The target is a gluconate 2-dehydrogenase subunit 3 family protein from Chloroflexota, possibly a single domain of it.

Target sequence: MSSTMSALFDECQLRCLAALLDTLIPPDDFPGAWDAGVGDYLQRQLQGDLADLGSSYHDFLRCLDAAARHLHKRDFADLALDARSELLHKVENHQITASWMLEPGKFFPKIVEHCGEGYYSDPGNGGNREGIAWQMIGFEVRG

Its site is mostly helical, with hydrophobic side chains interspersed among acidic and other polar ones. The binder is a helical miniprotein of 64 residues.

Starting sequence: MEEIKEMIKELVEEMKGRSAQEGLRLANEAIKKMAEKAKSPSDFAEVIKTILLIFKILYSDSNR

The two are predicted to dock like this:
């Protein structure tokens, strides 16, 4: 039972979060943000240093699903990459609003920052699994 | 080392006026190119730290 993830995000929110992170850093020759552990990184940060942002993350993910359903009749996670990316551009351009979060575009840059931090920072924080940054330069982790 | 510093300056100019999503894409592409020129993992780690700080300054609200 993933009670830690359930304590902060439900299953639908986790699906949305994974798709959001993989839109920001998609898989290519290297893992995307979700497989790199950025979700675990955020879980730890939202229970610690970023605890004040938990409700904002919750509200933002709800905005993404609401917008995706309105524009495409599908959850955000069910959209193709191009459609997800375009929706995020609408968020950044302040074209998405909801009664529970009037300005998701003001919060979104923090999410992007956290995603980059989770992807490239110290693996001990849950992200950057297997030293992804070292893989980019051909450095191998040796035991 | 000198090439990487110039690449960072160019990246900063490209990121200015861009959205956070576009800025992250530009940064990720630049990091891959800088990785080809990095001489050691510690040099590359400093590059990443610098770029993440620049990203925070350019796109994150300084007031938090």
């Amino acid at each position: 039972m993933s009670s830690t993830m359930s304590a902060l995000f439900d299953e639908c929110q986790l699906r949305c979060l994974a798709a959001l992170l993989d839109t920001l850093i998609p898989p290519d020759d290297f893992p995307g943000a979700w497989d790199a552990g950025v979700g675990d990184y955020l879980q730890r940060q939202l229970q610690g240093d970023l605890a004040d942002l938990g409700s904002s993350y919750h509200d933002f993910l709800r905005c993404l699903d609401a917008a995706a359903r309105h524009l495409h009749k599908r959850d955000f996670a069910d959209l193709a990459l191009d459609a997800r990316s375009e929706l995020l551009h609408k968020v950044e351009n302040h074209q998405i609003t909801a009664s529970w979060m009037l300005e998701p575009g003001k919060f979104f840059p923090k999410i992007v920052e956290h995603c980059g931090e989770g992807y490239y920072s110290d693996p001990g924080n849950g992200g950057n699994r297997e030293g992804i940054a070292w893989q980019m330069i051909g450095f191998e982790v040796r035991g | 080392m000198e090439e990487i510093k110039e690449m960072i300056k160019e990246l900063v100019e490209e990121m200015k006026g861009r959205s956070a999503q576009e800025g992250l894409r530009l940064a990720n592409e630049a990091i891959k190119k800088m990785a080809e020129k990095a001489k050691s993992p510690s040099d590359f780690a400093e590059v990443i730290k610098t770029i993440l700080l620049i990203f925070k300054i350019l796109y994150s609200d300084s007031n938090r």

The binder's second and third helices lie across the site, from target Glu92 past Tyr120 to Ile137. All structures here are computed, and every change in binding is a model's estimate rather than a measurement. Each variant mutates the binder and is compared with the best design so far.

Ala20Leu and Ala35Ser alter the second helix. Ala20 rests against target Pro109 and Val112, with a backbone hydrogen bond to Glu92, while Ala35 touches target Ile137. The prediction is that the pair weakens binding. No reliable pose emerges, but leucine may be too bulky here, or serine too polar beside isoleucine.

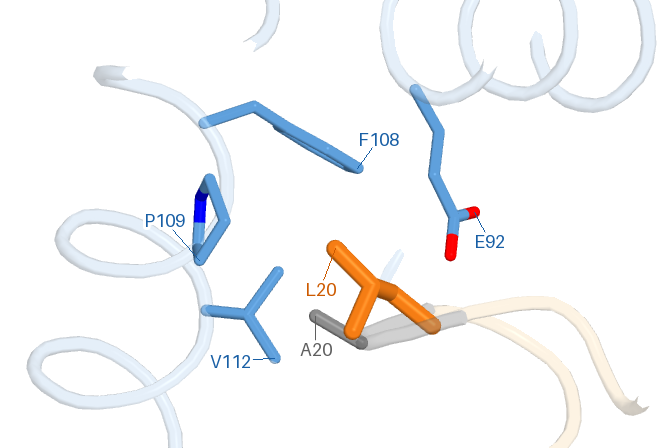
Ala20Leu, with the old side chain gray, the new one orange, and target Glu92, Pro109 and Val112 blue. Only one of the repeated predictions is pictured each time, with dashes for its possible hydrogen bonds; some don't hold up in repeat predictions, and the text doesn't count them.

Phe44Tyr and Phe55Leu change the third helix, where Phe44 meets target Ile137 and Phe55 covers target Val112 and Glu113. With these mutations, the binder is expected to grip worse. Its placement is uncertain; burying a hydroxyl or losing a broad ring could each be costly.

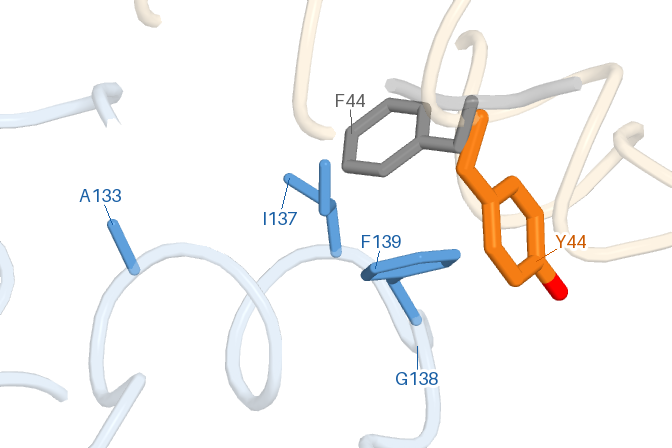
Phe44Tyr beside target Ala133, Ile137 and Phe139.

Gln21Leu replaces a second-helix glutamine that hydrogen-bonds to target Ser85 and His89 and touches Leu88. Once it is introduced, the modelled interaction strengthens, and the mutation is kept. Leucine nestles against target Leu24, His89 and Phe108, retaining the backbone bond to Glu92. Filling this hydrophobic patch probably outweighs the lost polar bonds. Binder Arg25 also gains hydrogen bonds to target Ser85 and the Thr23 backbone.

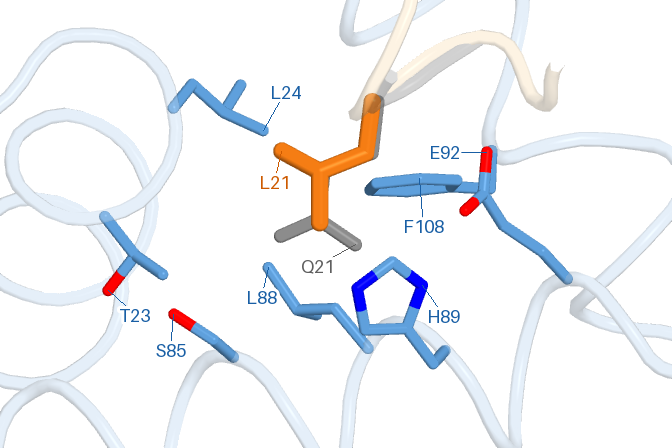
Gln21Leu among target Leu24, Ser85, His89 and Phe108.

Leu21Glu changes that leucine, alongside Glu22Ser, Ile31Phe and Phe44Leu, whose original residues touch target His89, Tyr120 and Ile137 respectively. If these go ahead, the best design so far is predicted to remain much the better binder. The model cannot place this variant reliably. A charge in the hydrophobic patch is one plausible cause.

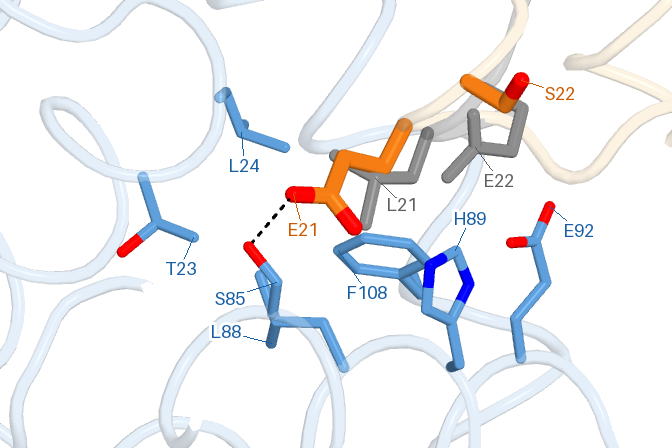
Leu21Glu and Glu22Ser near target Leu24, His89 and Phe108.

Asn28His and Phe44Leu replace an asparagine hydrogen-bonded to target Tyr120 and the ring against target Ile137. The model suggests that binding is essentially unchanged, so neither is kept. His28 holds the bond, adds another to target Asp28 and touches Ile25 and Tyr119, while Leu44 still meets target Ile137. Binder Ser60 loses its bond to target Glu113, so gains and losses may cancel.

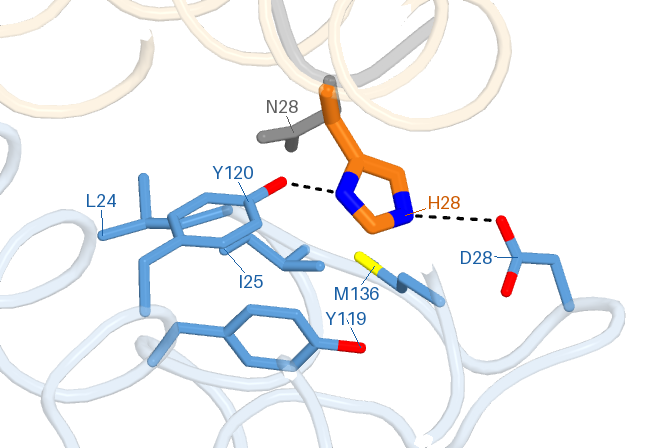
Asn28His among target Ile25, Asp28, Tyr119 and Tyr120.

Arg25Leu, Ala35Gly and Ile48Leu come together. Arg25 bonds to target Thr23 and Ser85, Ala35 touches target Met136 and Ile137, and Ile48 leans on target Tyr120. With these mutations, the predicted grip is far worse, and no dependable pose appears. Leucine cannot supply arginine's hydrogen bonds, and glycine may loosen the helix.

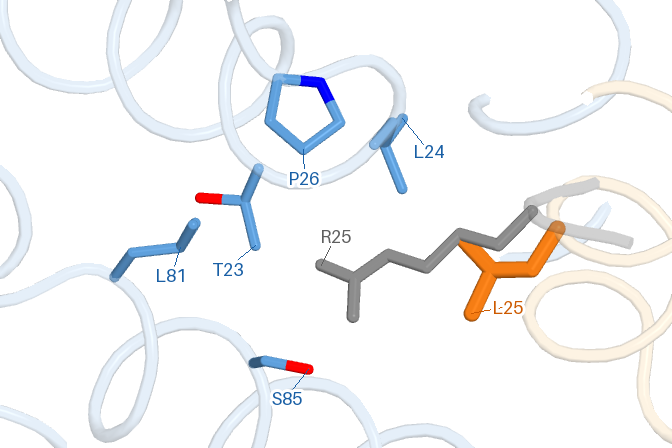
Arg25Leu near target Thr23, Leu81 and Ser85.

Arg25Met changes the same arginine, joined by Ile31Asn, Lys56Phe and Ser62Asn. Ile31 touches target Tyr120, Lys56 lies along target Glu113, and Ser62 has no lasting partner. Once these are introduced, the computed interaction weakens sharply. The pose is unresolved, though losing arginine's bonds or isoleucine's hydrophobic surface could contribute.

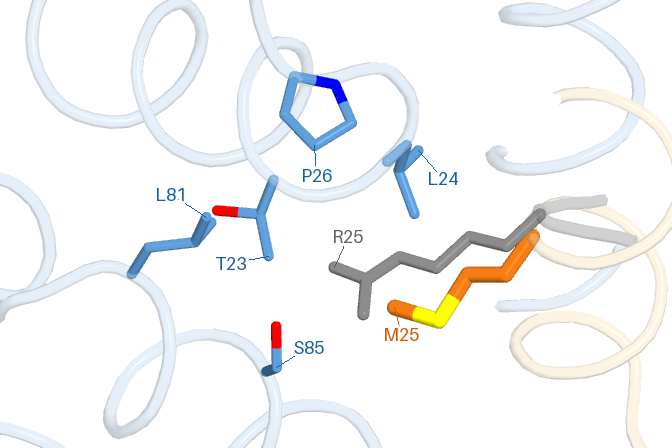
Arg25Met beside target Thr23, Pro26 and Ser85.

Ala20Pro and Ser60Val replace the alanine against target Pro109 and Val112 and the serine bonded to target Glu113. If both go ahead, the best design so far is predicted to be far outperformed, and both are carried forward. Pro20 fits against target Glu92, Pro109 and Val112, and Val60 against target Pro109, Lys110 and Glu113. Binder Asn63 gains a bond to the target's Lys106 backbone. Proline may steady the start of the second helix while valine adds nonpolar contact, but their contributions cannot be separated.

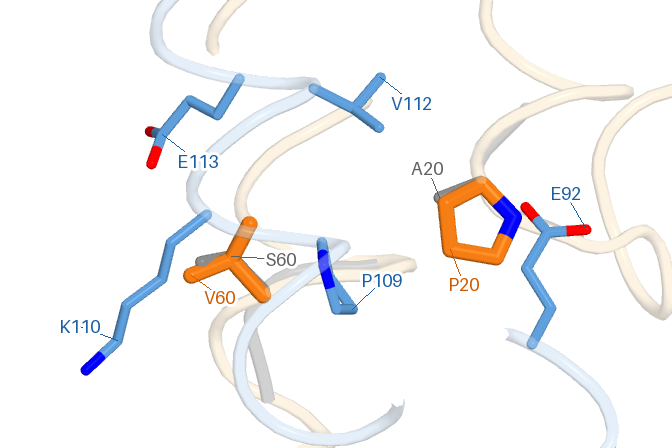
Ala20Pro and Ser60Val around target Glu92, Pro109, Val112 and Glu113.

Leu11Val alters a first-helix residue with no regular target contact, and Asn28His replaces the asparagine bonded to target Tyr120. The expectation is that binding stays about the same, and neither is retained. Histidine again reaches target Ile25, Asp28 and Tyr119, so extra contacts do not guarantee a predicted gain.

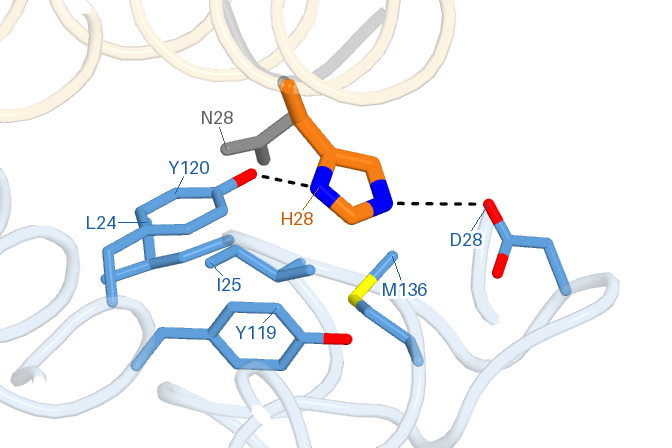
Asn28His beside target Ile25, Asp28, Tyr119 and Tyr120.

Arg25Ala and Val60Ala shorten the arginine bonded to target Thr23 and Ser85 and the valine against target Pro109, Lys110 and Glu113. With both, the modelled binder grips far worse. It has no trustworthy pose, and alanine is probably too short to preserve either set of contacts.

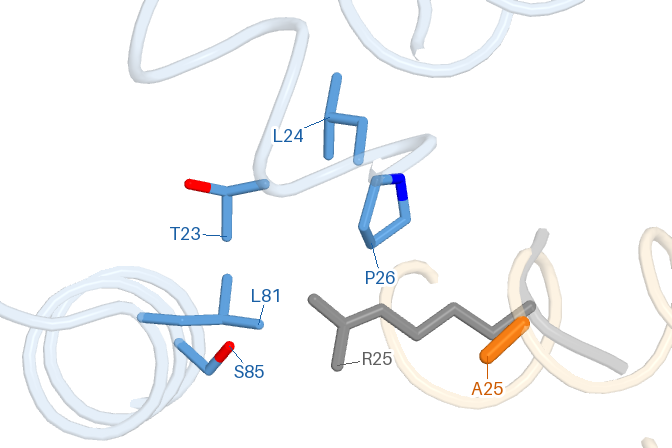
Arg25Ala near target Thr23 and Ser85.

Ser19Arg, Phe55Trp and Val60Gln enlarge a loop serine bonded to target Glu92, the ring over target Val112, and the valine beside target Pro109. Once they are introduced, the predicted interaction weakens greatly. Arg19 bonds to target Asn93 instead, Trp55 keeps the old partners, and Gln60 only grazes target Glu113. Losing valine's snug fit is a likely contributor.

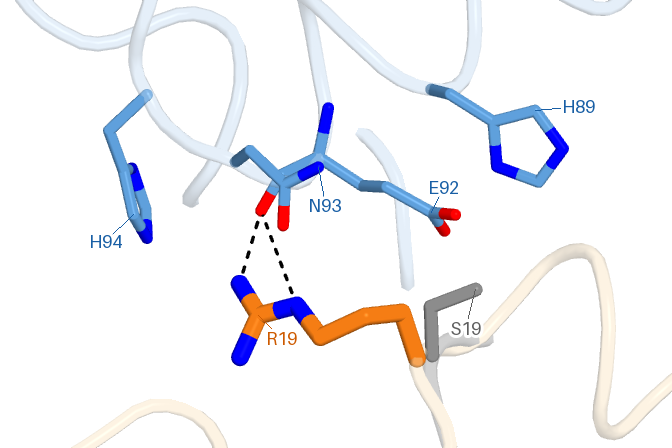
Ser19Arg beside target Glu92 and Asn93.

Leu21Val, Phe44Met and Leu52Pro span both contacting helices. Leu21 touches target Leu24, Leu88 and His89; Phe44 now covers target Ala133, Met136 and Ile137; and Leu52 lies over target Gly116 and Glu117. If these go ahead, the best design so far is expected to stay far ahead. No clear pose results. Proline in mid-helix may distort the binder, unlike proline at a helix's start.

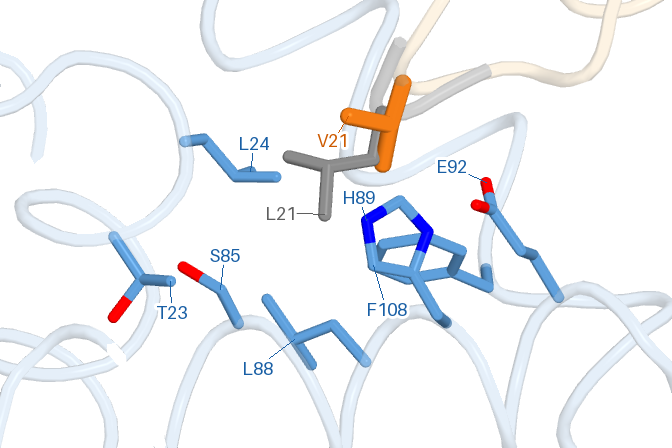
Leu21Val among target Leu24, Leu88 and His89.

Phe44Leu alone replaces the ring over target Ala133, Met136 and Ile137. The prediction is that it greatly weakens binding. Leucine touches target Ile137 and Phe139 but leaves Ala133 and Met136, and binder Lys32, Ala35 and Pro41 also lose contacts. In this design, the ring seems to support the surrounding interface.

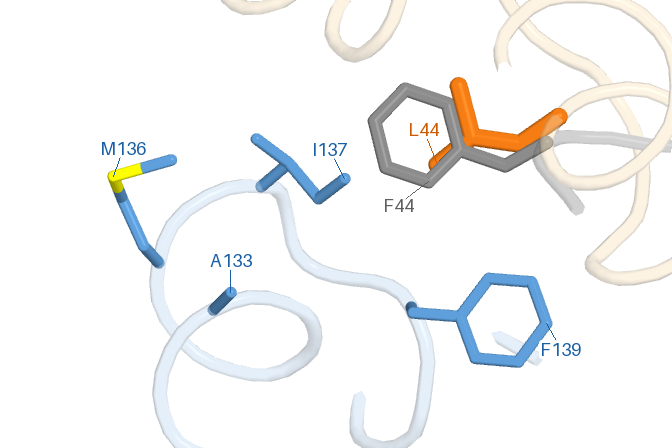
Phe44Leu near target Ala133, Met136, Ile137 and Phe139.

Arg25Lys, Phe44Tyr, Leu52Val and Phe55Trp are conservative swaps at residues touching target Ser85, Ile137, Gly116 and Val112 respectively. With them, the computed grip is far worse, and the binder's position is unsettled. Similar chemistry may not make up for altered shape, or for the loss of arginine's forked hydrogen-bonding tip.

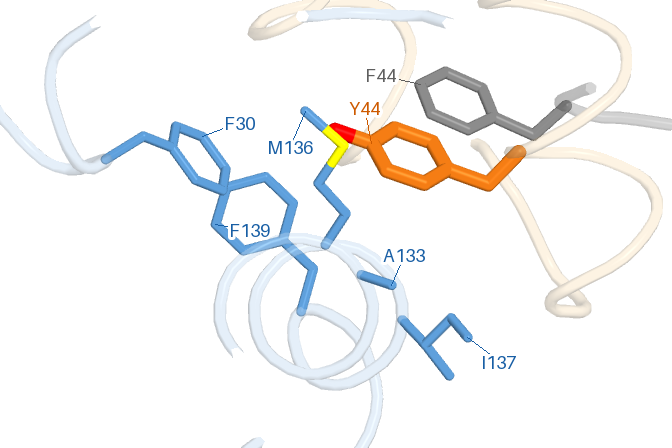
Phe44Tyr among target Ala133, Met136 and Ile137.

Asn28Ser shortens the residue that both bonds to and rests against target Tyr120. Once it is introduced, the modelled interaction weakens. Serine keeps the hydrogen bond but loses the packing, suggesting that size matters here. Binder Lys56 also loses a salt bridge to target Glu113.

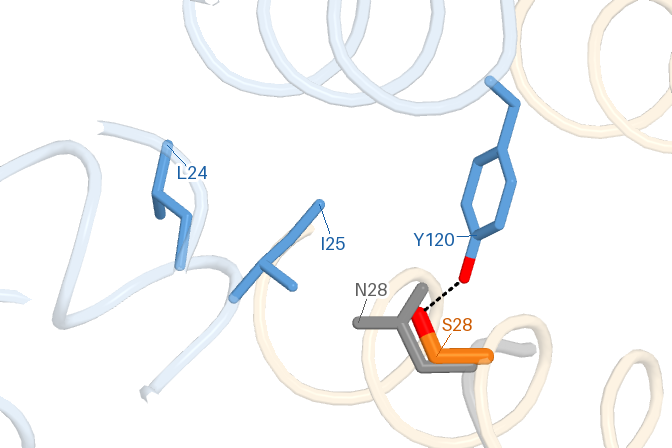
Asn28Ser beside target Ile25 and Tyr120.

Ser19Asn and Lys32Arg replace the serine bonded to target Glu92 and a lysine that pairs with target Asp28 and touches Phe30. If they go ahead, the best design so far is predicted to remain the better binder. Asn19 bonds to target Asn93 instead, while Arg32 keeps the salt bridge but leaves target Phe30. Either shift could be responsible.

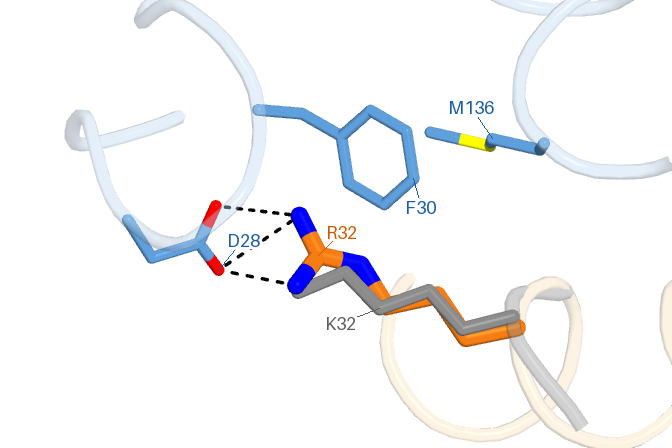
Lys32Arg near target Asp28, Phe30 and Met136.

Met1Ser, Asn28His and Lys56Arg change a terminus with no steady partner, the asparagine at target Tyr120, and the lysine paired with target Glu113. The model suggests that binding strengthens, and all are kept. His28 adds its contacts with target Ile25, Asp28 and Tyr119, while Arg56 bridges target Glu113 and Glu117. Since histidine brought no gain in earlier combinations, arginine's reach across the acidic pair may matter, although no variant isolates it.

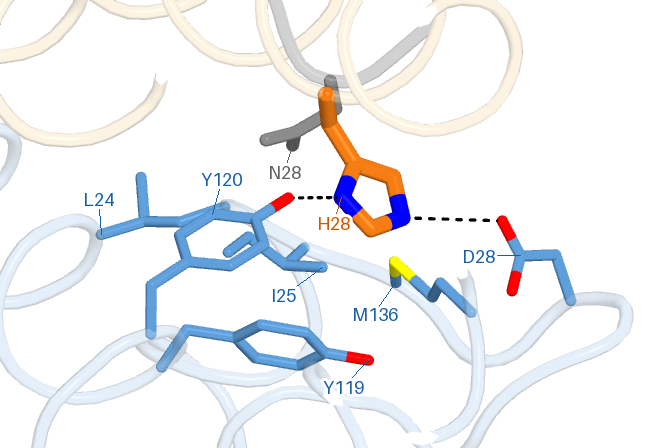
Asn28His with target Ile25, Asp28, Tyr119 and Tyr120.

Glu36Lys reverses a second-helix charge that has no lasting target contact. With it, the binder is expected to grip about the same, and the variant is set aside. Lysine finds no partner either, which probably explains the indifference.

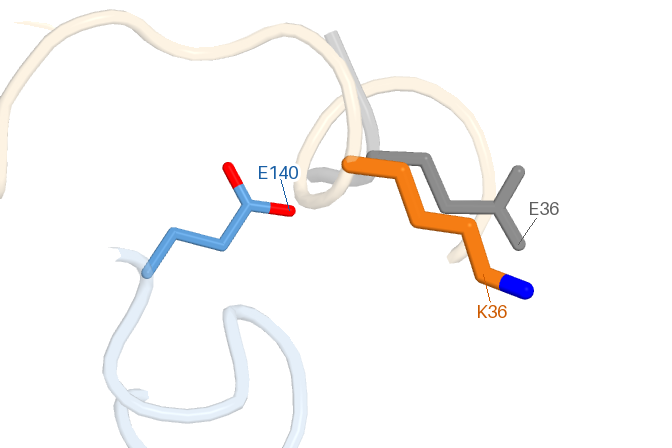
Glu36Lys and target Glu140.

Ser19Gly, Glu36Lys, Ala38Thr and Phe44Leu are combined. Ser19 bonds to target Glu92, Glu36 has no partner, Ala38 brushes target Ile137, and Phe44 now rests only on that isoleucine. Once they are introduced, the predicted interaction strengthens, and all are kept. Leu44 meets target Ala133 and Ile137, Gly19 and Thr38 make only glancing contact, and Lys36 stays free. These contacts do not explain the gain; the altered loops may let leucine settle differently than it did alone.

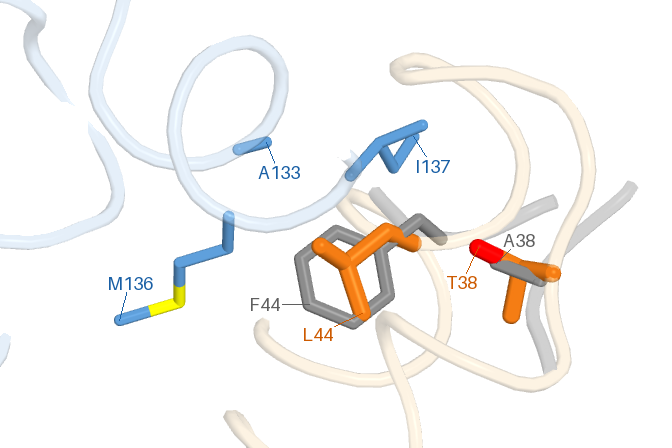
Phe44Leu and Ala38Thr near target Ala133, Met136 and Ile137.

This variant is the best overall, and it is predicted to bind far better than the start, with a confidently modelled interface.

Final sequence: SEEIKEMIKELVEEMKGRGPLEGLRLAHEAIKKMAKKTKSPSDLAEVIKTILLIFRILYVDSNR

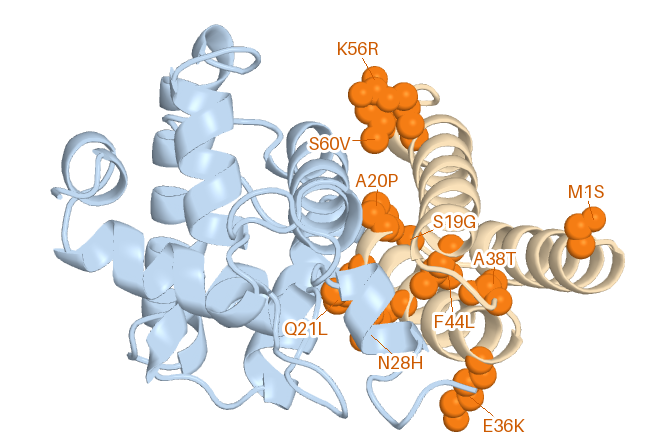
The final complex, with the target pale blue, the binder pale orange, and side chains that differ from the start as orange spheres.

The predictions favor a binder with closely fitting nonpolar side chains. The clearest case is leucine at 21, against target Leu24, Leu88 and Phe108. Proline at 20 and valine at 60 are favored as a pair around target Pro109. Binder Ile31, Ile48, Leu52 and Phe55 cover the target helix from Val112 to Tyr120, though none is tested alone. Position 44 suits a hydrophobic residue against target Ile137, with the choice of phenylalanine or leucine depending on the rest of the design.

Around that surface, the predictions favor arginine at 25 for target Thr23 and Ser85, histidine or asparagine at 28 for target Tyr120, lysine at 32 for target Asp28, and a positive charge at 56 for target Glu113. They argue against shrinking position 28 to serine. Less certainly, because these mutations come in groups, they also disfavor replacing Arg25, putting a charge at 21, enlarging 19, giving up valine at 60, or placing proline in the middle of the third helix.